# Side-chain changes in a minibinder against PyrR

The target was the bacterial bifunctional protein PyrR.

Target sequence: MKPIMTAKQVGKAFDGLYQAVVSHLPEDRRIAVVGVRTRGEVLARRFVDRLAKDAPDLSVDFGILDITFYRDDLSRRRGVPMVRATEIDFDLDDAWVLLIDDVIETGRSVRAALDALHDFGRPKFVRLAVLIDRGGRELPIAADFVGKKQKAPHGERIQLKLKETDGQESAYLVQPGE

Starting binder sequence: DESVRRRLRALYQDPRMREFMKALLNNSSYVKEDANNFSEEELIDYFVKMYKHLRMEEEKFLRKLEYFFELYLQ

Nothing was measured in the laboratory; all structures and effects on binding were computed.

## Trial 1

The binder change Asn27→Gln/Ser28→Gly was expected to weaken the complex. Asn27 had hydrogen-bonded to the backbone of target Val80 and Pro81, whereas the longer glutamine only rested against Val80 and Met82. Gly28 kept little of serine's contact with target Val83. These losses may have outweighed new packing by binder Ala23 and Tyr30. The starting sequence remained the working design.

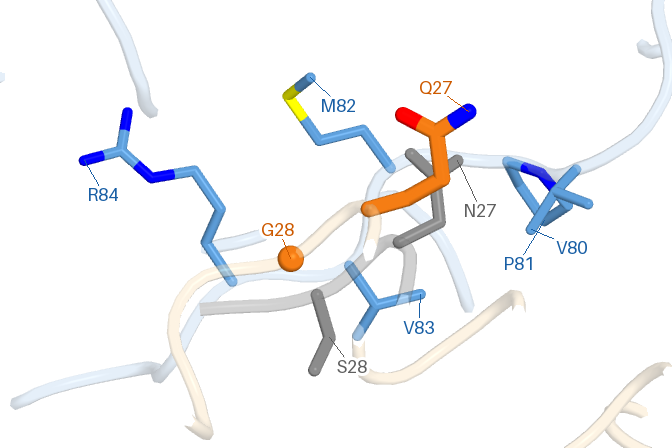
Asn27→Gln/Ser28→Gly beside target Val80 to Arg84, with old side chains gray, new ones orange and target residues blue. Each close-up shows one of several predicted models, with close polar atoms joined by dashes; the description keeps to bonds found in a majority of the models.

## Trial 2

After Leu24→Trp/His53→Trp, the binder was predicted to bind far more loosely, and the pair was discarded. Leu24 had lain against target Val80 and Pro81, while His53 had only grazed target Ala85, Thr86 and Phe120. The variant could not be placed reliably, perhaps because one or both bulky indoles did not fit.

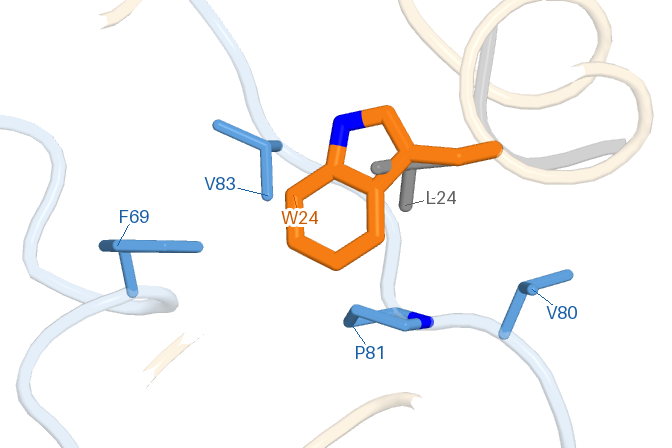
Leu24→Trp with target Phe69, Val80, Pro81 and Val83.

## Trial 3

With Phe68→Asn/Leu71→Ala present, the binder's modelled hold stayed about the same. Asn68 retained contact with target Phe69 and Leu74 but lost Thr68 and Pro81, and Ala71 still reached target Leu74. A new salt bridge from binder Lys60 to target Asp119 may have compensated for the reduced packing. The changes were not kept.

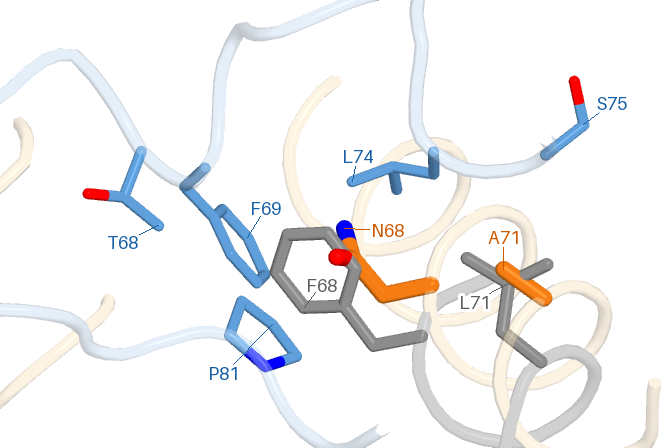
Phe68→Asn/Leu71→Ala with target Thr68, Phe69, Leu74 and Pro81.

## Trial 4

The computed effect of Leu24→Phe/Ser28→Thr was a decrease in binding, so neither was retained. Phe24 added target Phe69 and Val83 to leucine's contacts, and Thr28 met Val83 as serine had. Binder Met50, however, lost its contact with Val83, suggesting that the added bulk displaced existing packing.

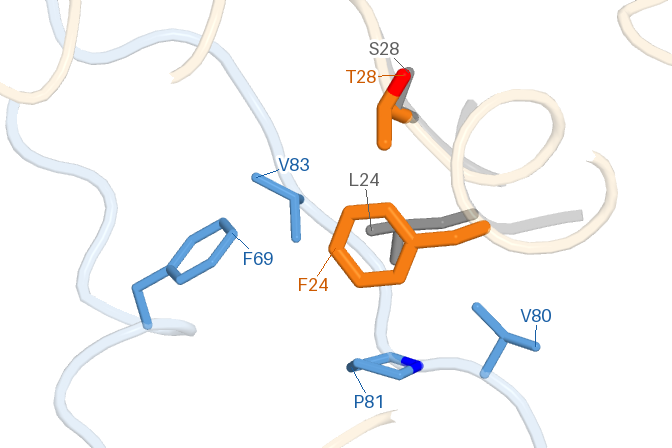
Leu24→Phe/Ser28→Thr with target Phe69, Val80, Pro81 and Val83.

## Trial 5

Leu24→Phe/Lys64→Leu was expected to weaken the complex greatly and was dropped. No dependable bound structure emerged. Lys64 had leaned on target Phe69 and donated a hydrogen bond to the backbone of target Arg71, which a leucine side chain cannot do. Since Phe24 had allowed a defined complex in trial 4, Leu64 or the combination was the likelier cause.

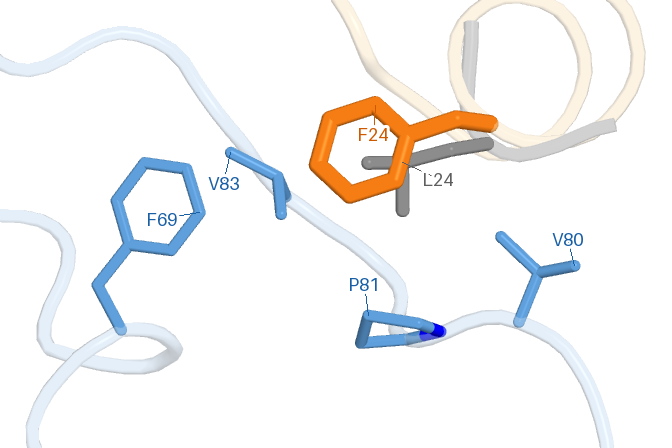
Leu24→Phe with target Phe69, Val80, Pro81 and Val83.

## Trial 6

After Lys60→Arg/Phe61→Arg, predicted binding was much looser, and the binder's position became uncertain. Lys60 had contacted target Tyr70 and formed a salt bridge with Asp115, while Phe61 had packed against target Phe69. Putting a charge into that aromatic contact was plausibly costly, although the trial did not separate the changes. The working design stood.

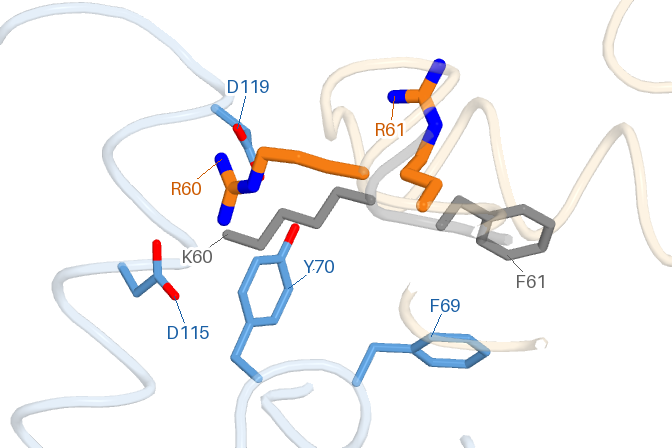
Lys60→Arg/Phe61→Arg, overlaid on the earlier design's pose, with target Phe69, Tyr70, Asp115 and Asp119.

## Trial 7

With Met56→Phe in place, the binder's hold was predicted to loosen. The ring met target Phe69 and Tyr70, as methionine had. Binder His53 and Asn27 gained contacts, but Met50 lost target Val83, and Arg55 lost target Ile88 and Asp119. The rigid ring may have shifted the surrounding loop unfavorably. Methionine was retained.

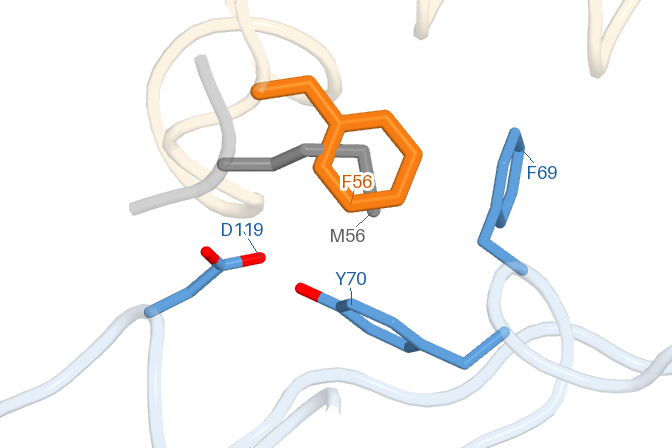
Met56→Phe with target Phe69, Tyr70 and Asp119.

## Trial 8

Lys60→Arg/Lys64→Arg was expected to strengthen the complex, and both entered the working design. Arg60 preserved the contact with target Tyr70 and the salt bridge to Asp115, despite approaching the like-charged target Arg111. Arg64 kept lysine's contacts and added a hydrogen bond to the backbone of target Phe69. Its guanidinium group, able to span neighboring carbonyls, may explain the gain, though neither change was tested alone. Binder Arg55 lost its hydrogen bond to target Ile88.

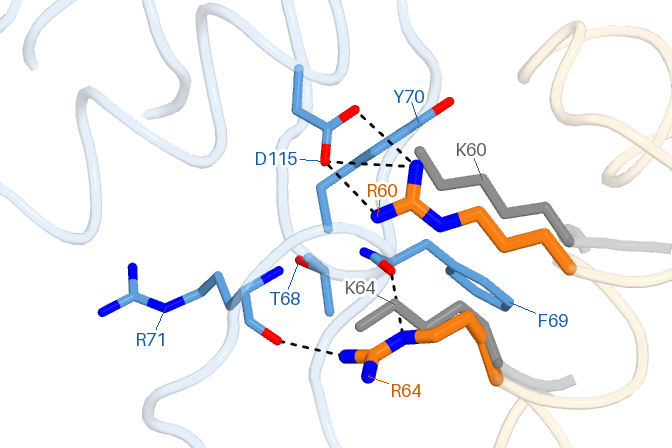
Lys60→Arg/Lys64→Arg with target Phe69, Tyr70, Arg71 and Asp115.

## Trial 9

The computed effect of Phe61→Arg/Leu65→Ile was a large decrease in binding, with no trustworthy placement on the target. Both original residues had packed against target Phe69. Arg61 was shared with trial 6, which suggested that this nonpolar patch tolerated charge poorly, although the β-branched isoleucine could also have disturbed the helix. Both were rejected.

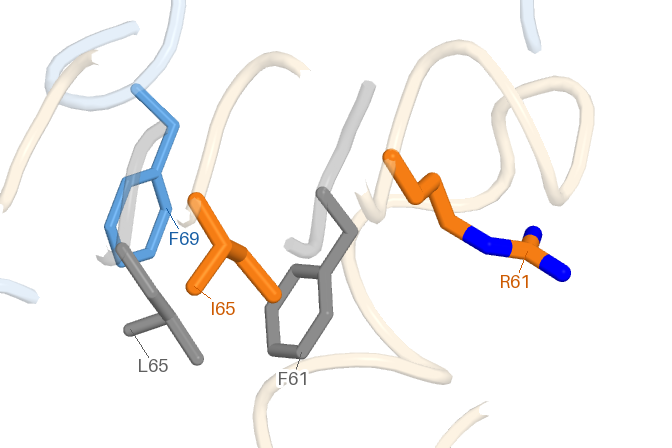
Phe61→Arg/Leu65→Ile with target Phe69.

## Trial 10

After Arg55→Asn/Met56→Ile, the binder was predicted to bind much as before. In the binder's loop, Asn55 still lay against target Asp119 and Phe120 and added a hydrogen bond to the Asp119 backbone. Ile56 kept target Tyr70 but lost Phe69. Gain and loss may have cancelled, and the pair was not adopted.

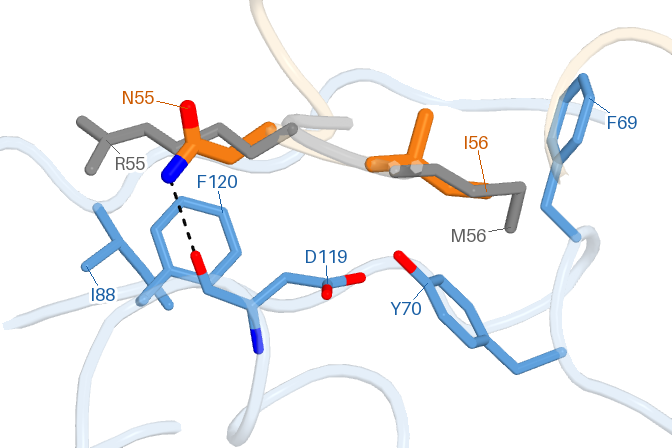
Arg55→Asn/Met56→Ile with target Phe69, Tyr70, Asp119 and Phe120.

## Trial 11

With Met17→Phe/Leu54→Lys present, the modelled hold tightened, and both were carried forward. Lys54 kept leucine's packing against target Phe69 and lost a backbone hydrogen bond to Tyr70, but gained a salt bridge with target Asp66 and a hydrogen bond to the Arg84 backbone. A nonpolar stem with a charged tip appeared to suit this site. Binder Phe20 and Asn27 also gained contact with target Val80, and Arg55 regained its bond to target Ile88. Position 17 made no lasting target contact before or after, but an indirect contribution remained possible.

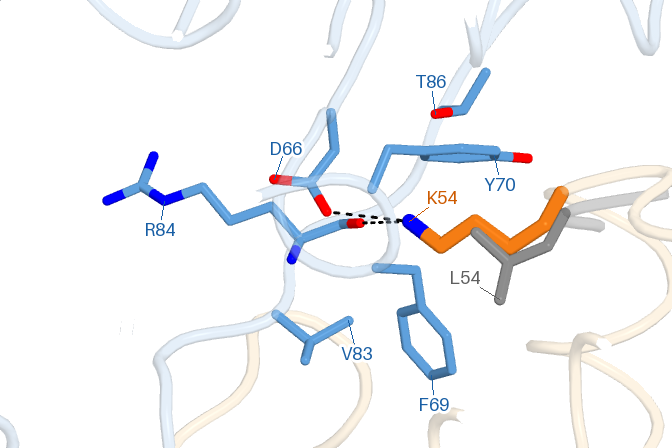
Leu54→Lys with target Asp66, Phe69, Tyr70 and Arg84.

## Trial 12

The computed effect of Tyr67→Phe on binding was negligible. Either ring rested on target Leu74, implying that the hydroxyl contributed little. Tyrosine stayed in the working design.

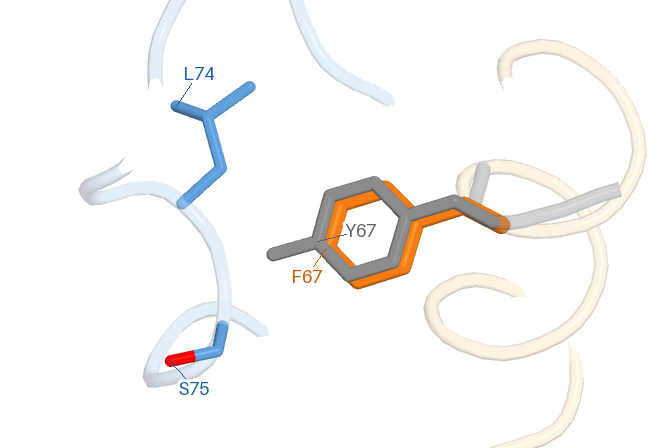
Tyr67→Phe with target Leu74 and Ser75.

## Trial 13

His53→Asn was expected to strengthen the complex and was adopted. Where histidine had merely brushed the surface, asparagine settled against target Ala85 and Thr86 and hydrogen-bonded to the Thr86 backbone. The compact amide apparently fitted this loop well enough to outweigh binder Leu24 and Met50 losing contact with target Val83.

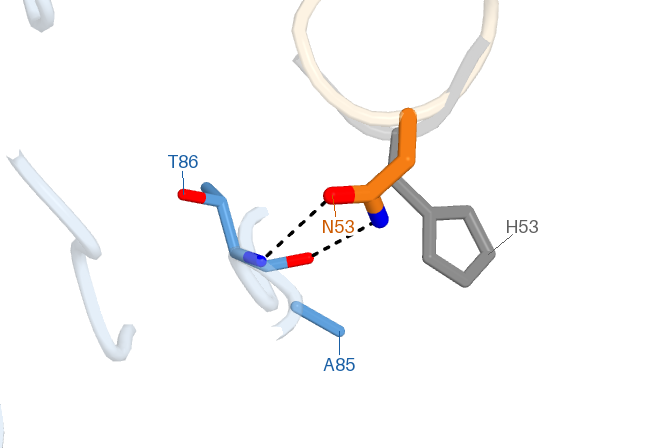
His53→Asn with target Ala85 and Thr86.

## Trial 14

After Tyr30→Phe/Tyr67→Phe, predicted binding was about the same. Phe30 covered target Arg84 and Ala85, and Phe67 met target Leu74, just as the tyrosines had. Ring packing seemed sufficient at both sites, and the working design was left unaltered.

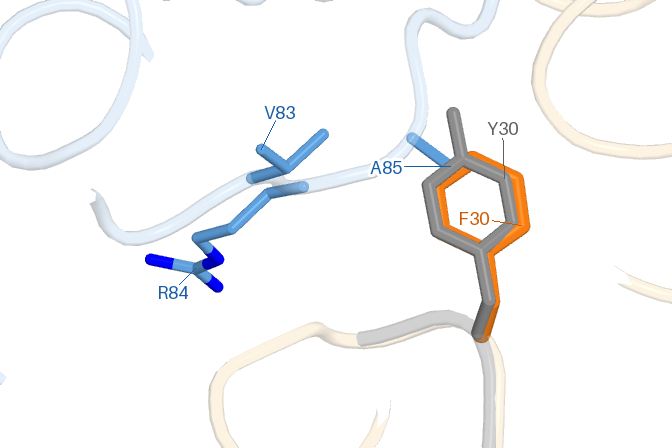
Tyr30→Phe with target Val83, Arg84 and Ala85.

## Trial 15

With Arg64→Ser/Leu71→Phe in place, the binder's hold was predicted to loosen. Ser64 kept the packing and hydrogen bond with target Phe69 but no longer bonded to the backbone of target Arg71. Binder Phe71 spread over target Leu74, Ser75 and Arg76, where leucine had made only marginal contact. That extra packing apparently could not make up for the missing arginine, and the pair was set aside.

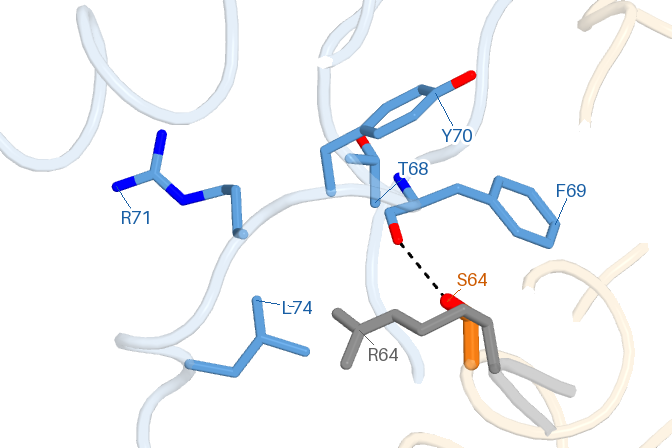
Arg64→Ser with target Thr68, Phe69, Tyr70, Arg71 and Leu74.

## Final design and target preferences

The best design carried Met17→Phe/His53→Asn/Leu54→Lys/Lys60→Arg/Lys64→Arg. It was predicted to bind far better than the starting design, with a confidently modelled interface.

Final sequence: DESVRRRLRALYQDPRFREFMKALLNNSSYVKEDANNFSEEELIDYFVKMYKNKRMEEERFLRRLEYFFELYLQ

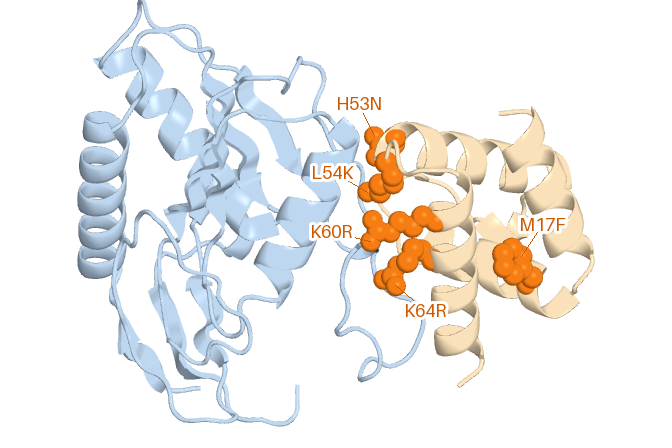
The final complex, with the target pale blue, the binder pale orange and side chains that differ from the start as orange spheres.

The predictions favored nonpolar packing around target Phe69, supplied by binder Met50, Met56, Phe61, Leu65 and Phe68. Around this patch they favored long, positive side chains: Lys54 toward target Asp66, Arg60 toward target Asp115, and Arg64 toward the backbone of target Phe69 and Arg71. Along the target loop from Val80 to Thr86, they favored compact polar residues that bonded to its backbone, namely binder Asn27, Ser29 and Asn53. Of the adopted changes, only Asn53 was tested alone.

The binder's tyrosine hydroxyls at 30 and 67 appeared dispensable, and the pairs tried at 55/56 and 68/71 were tolerated. The predictions disfavored phenylalanine at 56 and, on evidence from paired changes only, arginine at 61, aromatic bulk at 24, glutamine at 27, and leucine or serine at 64.